# Stepwise mutation of a nanobody designed against an Enterococcus rhodanese domain

The target is a rhodanese domain-containing protein from Enterococcus, and the sequence used may represent a single domain of it.

Target sequence: MRSMNVQDFQAIVGQKEVVILDIRDKGAFEEFHLPNAISMPTTSLPNRLHELDKETTYYVLSHSGRRSDIIAQFLNNEGFNAYHIIGGMKAFRQLAA

The site consists of the loop residues T42 and T43 and the helical residues L45, P46, N47, R67, I70, I71, Q73, F74, N77 and E78. The binder is a 120-residue nanobody (VHH), numbered sequentially rather than by an antibody scheme.

Starting design: QVQLVESGGGLVQAGGSLRLSCAASGSILDIGYAGWYRQAPGKQREVVATSWSGTDIGYADSVKGRFTISRDNDKNTVDLQMNNLKPEDTADYYCRALIRRAGRSSGTYWGQGTQVTVSS

This is the structural model for those sequences.
Amino acid sequence: MRSMNVQDFQAIVGQKEVVILDIRDKGAFEEFHLPNAISMPTTSLPNRLHELDKETTYYVLSHSGRRSDIIAQFLNNEGFNAYHIIGGMKAFRQLAA
Amino acid sequence: QVQLVESGGGLVQAGGSLRLSCAASGSILDIGYAGWYRQAPGKQREVVATSWSGTDIGYADSVKGRFTISRDNDKNTVDLQMNNLKPEDTADYYCRALIRRAGRSSGTYWGQGTQVTVSS
Repeated sequence: MRSMNVQDFQAIVGQKEVVILDIRDKGAFEEFHLPNAISMPTTSLPNRLHELDKETTYYVLSHSGRRSDIIAQFLNNEGFNAYHIIGGMKAFRQLAA
Repeated sequence: QVQLVESGGGLVQAGGSLRLSCAASGSILDIGYAGWYRQAPGKQREVVATSWSGTDIGYADSVKGRFTISRDNDKNTVDLQMNNLKPEDTADYYCRALIRRAGRSSGTYWGQGTQVTVSS
């Protein structure tokens, strides 16, 4: 299983090769999102796989981390390179505070 | 060795209901992602309902309020209840699922499809 804890994620966030797939709803994304994040809500993601690149590594970010595991697993089974961020945006923001 | 088999399609009058069922056969641990898709003649296949978890369920705007996706983990089935059907719902319907298996790699699978025709 491909996963990353928020401490390791914090060390790399902001680098241009770090592309975040933000699976929260669009409203949450528009209110606040991390650098290099793409808004890809879970309800639209299965129709939007053609927008993703199979050579890019994606870091799947949800609110609490519960949904990102299954989404990263789905993407990896479709031939993409994906990690899920354990604890999600909530854990990341708590660490950064 | 894993198969997804759809059933429940057919001909129905506008305003009617159908229940589609997708059964996973073979030796499986569980169903992860599950979704129902449709493809109308001359159009691209589109997702109409998704279930990433019991509480993470989504619907296309065109079916919201009329279609309901549900799971039965004991039977390894994923159903789509379709109410208030309209002629524009006419399509081939496909299920897609991420299947997890003990001692084997997981995979995503498509069903063979079931035809739904809604007459006016």

All structures and binding effects are computed estimates that have not been tested experimentally. Each variant is built from the incumbent, the best design so far, and replaces it only if predicted to bind better.

## 1. Y33P

Binder Y33, in CDR1, lies against target P46 and F74. Predicted affinity for the Y33P variant goes down. The model yields no reliable bound structure. Proline lacks the broad aromatic face that covers these nonpolar residues, and it may also distort the loop.

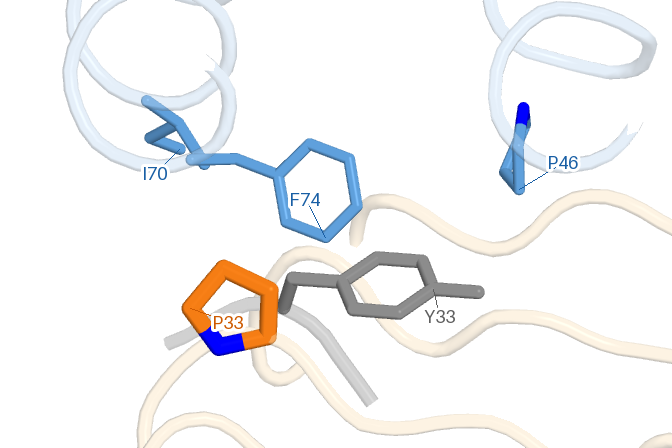
Y33P near target P46, I70 and F74, with the old side chain in gray, the new one in orange and target residues in blue. Dashes in these pictures mark polar contacts in a single prediction; a bond that most other predictions lack is treated as absent in the text.

## 2. Y33T

Y33T puts a small, branched alcohol in place of the same ring over target P46 and F74. Modeled binding falls, and the docking is uncertain. Threonine restricts the backbone far less than proline, so loss of the ring is a plausible cause common to both.

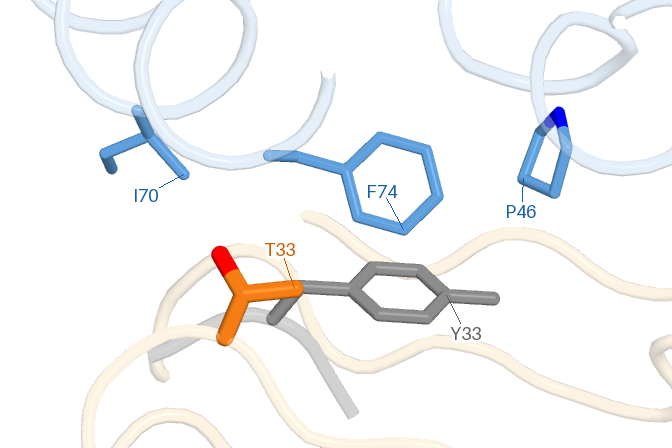
Y33T with target P46, I70 and F74.

## 3. S106P

In CDR3, binder S106 hydrogen-bonds to target N77. The computed verdict on S106P is reduced binding, with no dependable placement on the target. Proline has neither a hydroxyl nor a backbone NH to donate, and its rigidity could reshape CDR3.

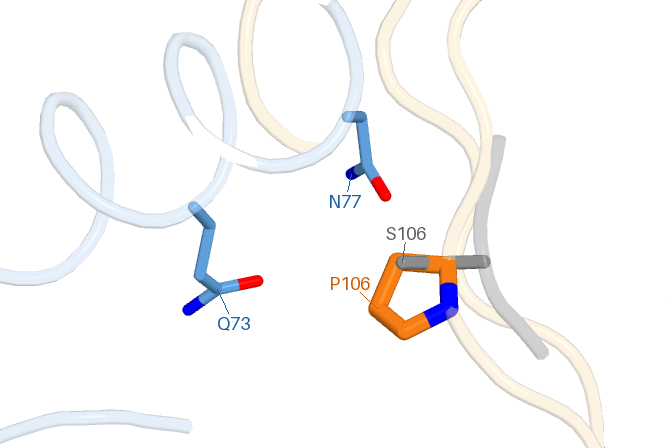
S106P with target Q73 and N77.

## 4. R100K

Binder R100, also in CDR3, only grazes target I70 and Q73. For R100K, predicted affinity reads as flat. The lysine makes no lasting contact, and the hydrogen bond from binder S106 to target N77 disappears. Neither that bond nor the arginine seems to contribute much.

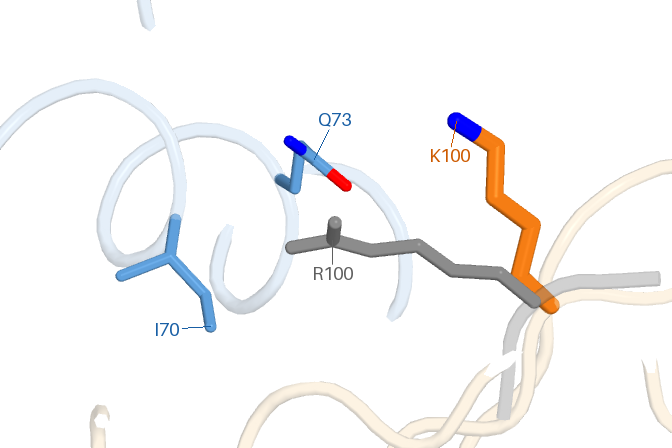
R100K with target I70 and Q73.

## 5. R96Y

At the base of CDR3, binder R96 rests on target F74 and forms a salt bridge with target E78. Built from the incumbent, R96Y is predicted to be the weaker binder. Its position on the target is unresolved. Tyrosine could in principle meet the phenylalanine ring, but it cannot pair its charge with the glutamate, which probably explains the loss.

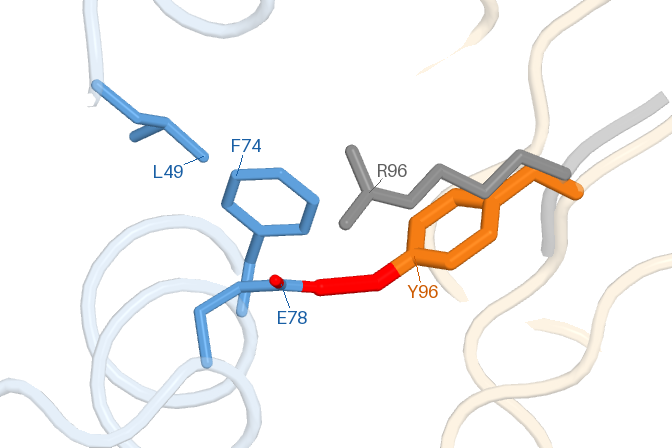
R96Y with target L49, F74 and E78.

## 6. Y33L

Y33L offers an aliphatic side chain where the binder's tyrosine meets target P46 and F74. The modeled hold on the target becomes looser, and no trustworthy complex emerges. Hydrophobicity alone appears insufficient, pointing to a need for the tyrosine's reach or flat shape.

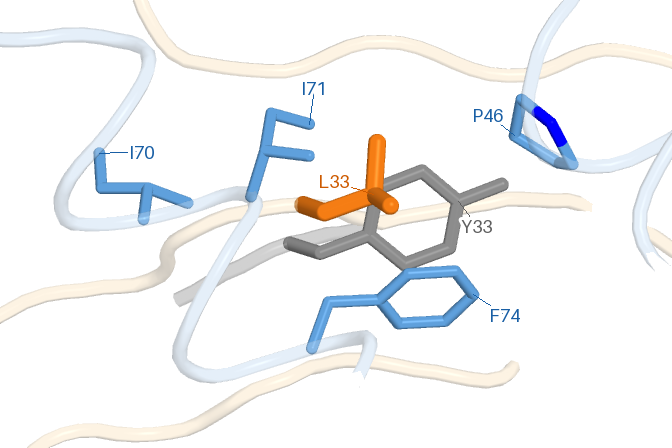
Y33L with target P46, I70, I71 and F74.

## 7. L98Y

Binder L98, in CDR3, sits against target Q73 and N77. Predicted affinity drops with L98Y, and the binding mode is left in doubt. A long, rigid ring may not fit where leucine lies close along the target helix.

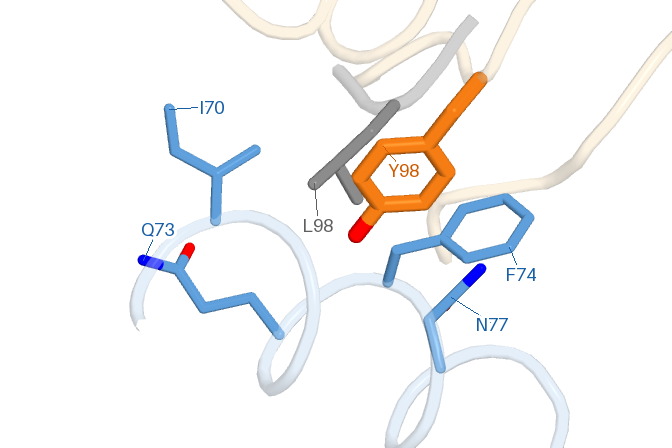
L98Y with target I70, Q73, F74 and N77.

## 8. L98Q

L98Q replaces the same leucine, beside target Q73 and N77, with an amide. Binding is computed to decline, again without a credible bound structure. Although its neighbors are polar, this position seems to favor a compact nonpolar group over either of the hydrogen-bonding alternatives tried.

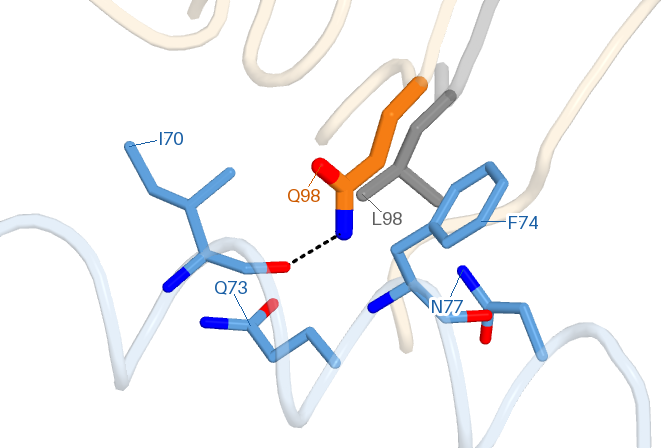
L98Q with target I70, Q73, F74 and N77.

## 9. R100E

R100E reverses the charge of the binder arginine that skims target I70 and Q73. The prediction is unchanged binding. Like lysine, glutamate finds no stable partner, and binder S106 again loses its bond to target N77. Tolerance of either charge suggests that position 100 is peripheral.

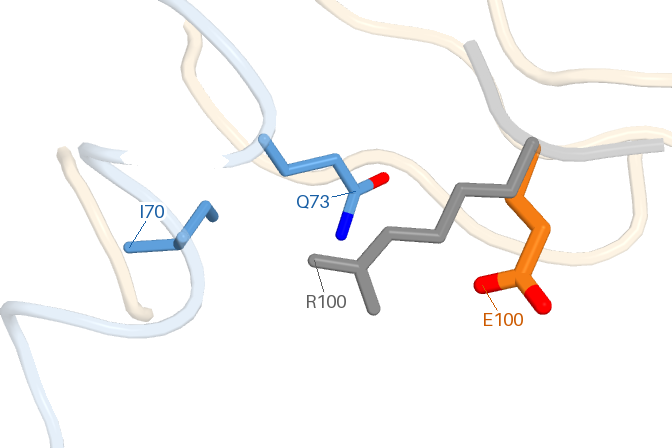
R100E with target I70 and Q73.

## 10. D56E

In CDR2, binder D56 hydrogen-bonds to target T42 and lies against target R67, with which it forms a salt bridge. For D56E, computed affinity reads lower, and the complex cannot be modeled with confidence. The charge is preserved, so the extra methylene probably puts the carboxylate out of register with its partners.

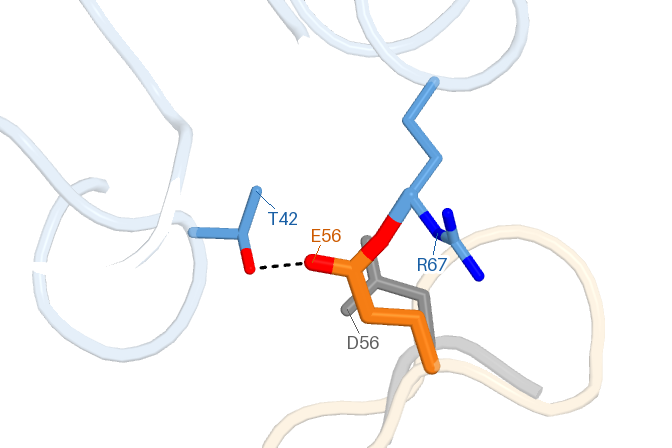
D56E with target T42 and R67.

## 11. T108L

Binder T108, in CDR3, contacts target F74 and hydrogen-bonds to target E78. The T108L variant is predicted to be the stronger binder and becomes the incumbent.

Leucine gives up the hydrogen bond but nestles against target F74, N77 and E78. Elsewhere, binder framework residue V47 gains contact with target P46, while binder S106 loses its bond to target N77. Broader nonpolar coverage around the phenylalanine likely outweighs the lost polar interactions.

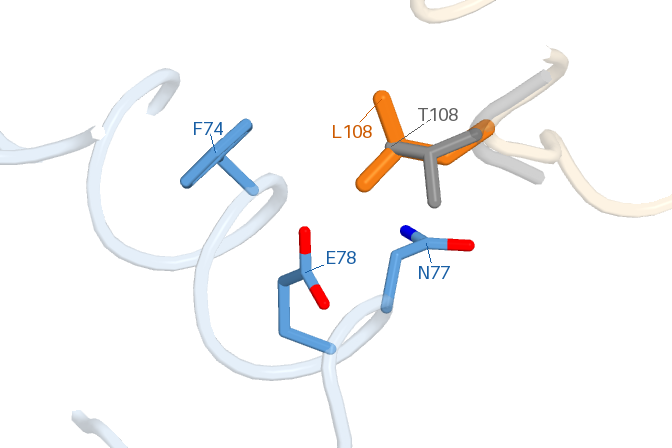
T108L with target F74, N77 and E78.

## 12. L108I

L108I moves the branch point of the binder leucine now touching target F74, N77 and E78. The modeled grip is neither tighter nor looser, so leucine stays. Isoleucine reaches target F74 and N77 but not E78. Binder L98 gains contact with target F74, and binder S106 recovers its bond to target N77. Either aliphatic isomer apparently fills the space adequately.

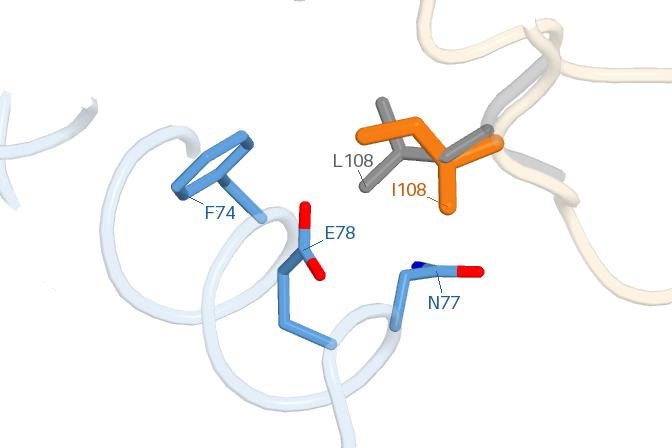
L108I with target F74, N77 and E78.

## 13. T50Q

In the incumbent, CDR2 residue T50 touches target P46. Predicted affinity for T50Q stays about the same, and the mutation is not retained. Glutamine keeps that contact and hydrogen-bonds to the backbone of target T42 and T43, while binder S106 regains its bond to target N77. However, binder V47 no longer rests against target P46 and N47. That loss, with the cost of desolvating an amide, may cancel the gains.

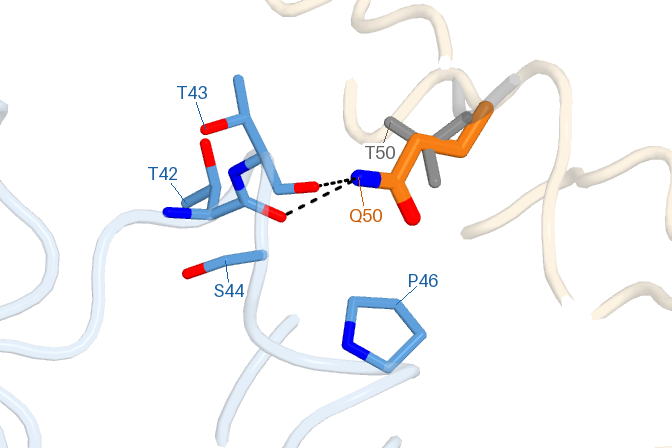
T50Q with target T42, T43, S44 and P46.

## 14. L108W

L108W puts a bulky indole where binder L108 meets target F74, N77 and E78. Computed binding falls sharply, and no convincing docking is found. A space that accepts leucine and isoleucine is probably too confined for tryptophan.

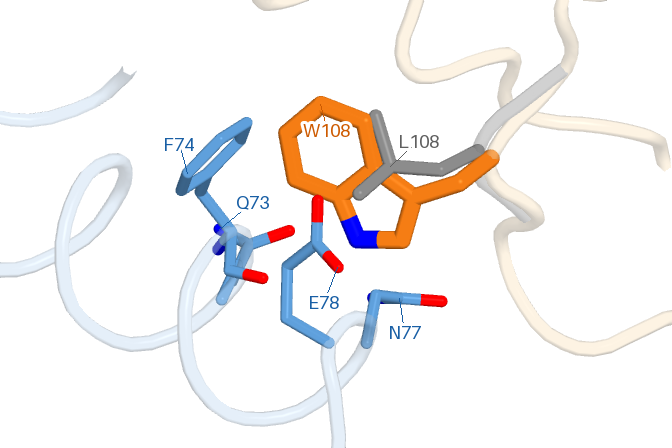
L108W, laid onto the earlier design's pose, with target Q73, F74, N77 and E78.

## 15. Y33L

Y33L is now made in the T108L background, again replacing the tyrosine over target P46 and F74. The modeled verdict is greatly reduced binding, with the binder's placement undetermined. The leucine at position 108 does not appear to compensate for the missing ring.

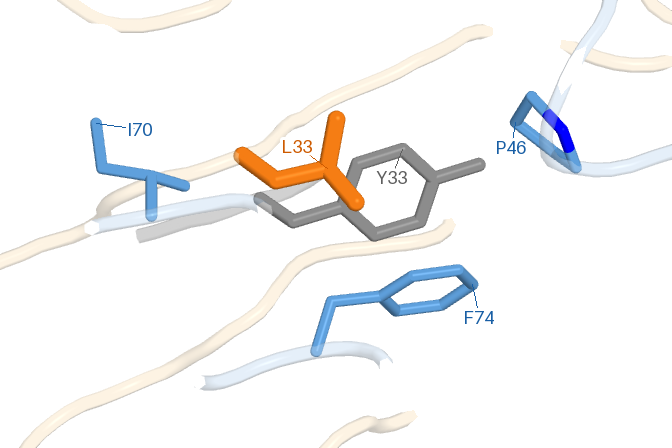
Y33L with target P46, I70 and F74.

## 16. L108S

L108S substitutes a small polar residue for the binder leucine beside target F74, N77 and E78. Predicted affinity reads lower, and the bound arrangement is unreliable. Serine, like the original threonine, probably covers too little of this patch. Together, the variants suggest an optimum at a medium-sized hydrophobic side chain.

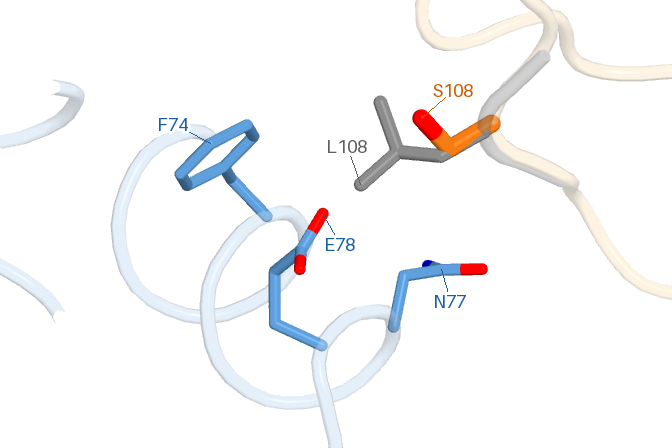
L108S with target F74, N77 and E78.

## 17. G32L

Binder G32, in CDR1, has no side chain and makes only glancing contact with target I70. Built from the incumbent, G32L is predicted to be a much stronger binder and is carried forward alongside T108L.

The leucine settles onto target I70. Binder L98 also gains contact with target F74, although binder W52 loses contact with target L45. The likeliest source of the gain is burial of an isoleucine surface that glycine left largely uncovered.

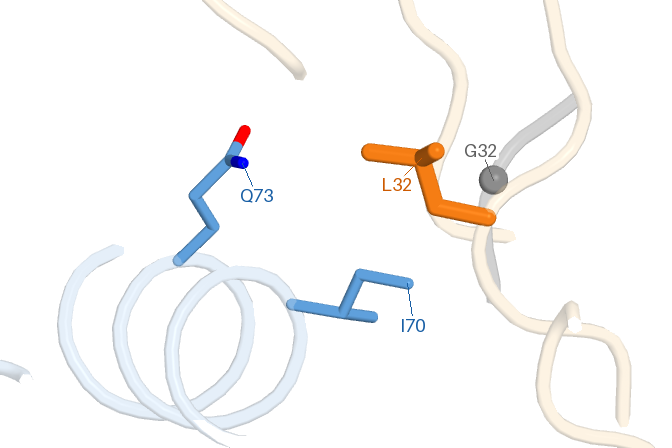
G32L with target I70 and Q73.

## 18. L32N

L32N exchanges the binder leucine on target I70 for a polar residue of similar shape. The computed hold becomes far looser. Asparagine merely brushes target I70 and Q73. Binder Y33 and T50 lose contact with target P46, and binder L98 with target F74, while binder V47 gains a backbone hydrogen bond to target N47. The result supports the inference that position 32 needs nonpolar surface, not simply a side chain.

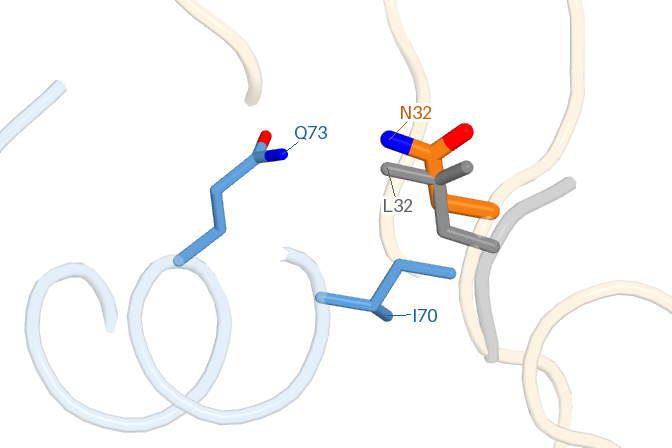
L32N with target I70 and Q73.

## 19. S53G

Binder S53, in CDR2, makes marginal contact with target I70. Predicted affinity for S53G goes up, and the variant becomes the incumbent.

Glycine's contact with target I70 is equally marginal, so local interactions do not explain the gain. Elsewhere, binder W52 regains target L45, and binder V47 forms a backbone hydrogen bond to target N47. Binder framework residue Y37 now meets target P46, which binder Y33 and T50 no longer touch. Greater backbone freedom beside W52 may let the nanobody seat differently.

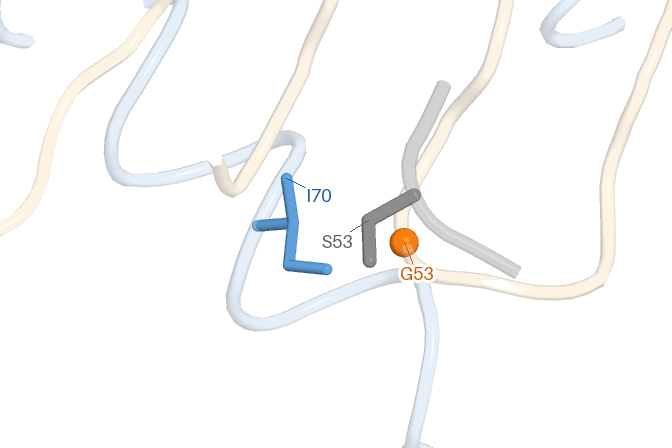
S53G with target I70.

## The final design

The best design is G32L+S53G+T108L. It is predicted to bind far better than the starting nanobody, and its interface is modeled with confidence.

Final sequence: QVQLVESGGGLVQAGGSLRLSCAASGSILDILYAGWYRQAPGKQREVVATSWGGTDIGYADSVKGRFTISRDNDKNTVDLQMNNLKPEDTADYYCRALIRRAGRSSGLYWGQGTQVTVSS

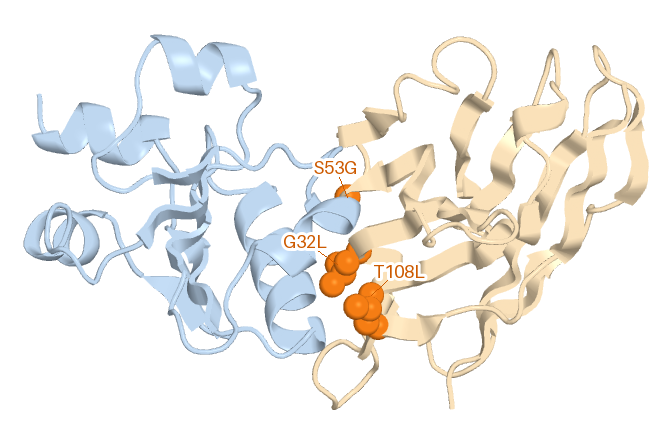
The whole final complex, with the target in pale blue, the binder in pale orange and the side chains that differ from the start as orange spheres.

## What the predictions favor at this site

The predictions favor close nonpolar coverage of target I70 and F74. Binder W52 spans both, reaches target T42, L45, P46 and I71, and hydrogen-bonds to the T42 backbone. It was never mutated, so its importance is inferred from contacts alone, as is that of binder Y37 and V47 around target P46 and N47.

Binder position 32 favors leucine against target I70. Around target F74, the models prefer tyrosine at binder position 33, leucine at 98, and leucine or isoleucine at 108. Salt bridges flank this core, with binder D56 paired to target R67 and binder R96 to target E78. Glycine is preferred to serine at binder position 53, while position 100 accepts either charge. Added hydrogen bonds, as with T50Q, do not necessarily raise predicted affinity.

The binder changes to avoid, according to the models, are polar residues at 32, 98 or 108, large aromatics at 98 or 108, and proline at 106. They also disfavor replacing the Y33 ring with a smaller side chain, removing the R96 charge, or lengthening D56.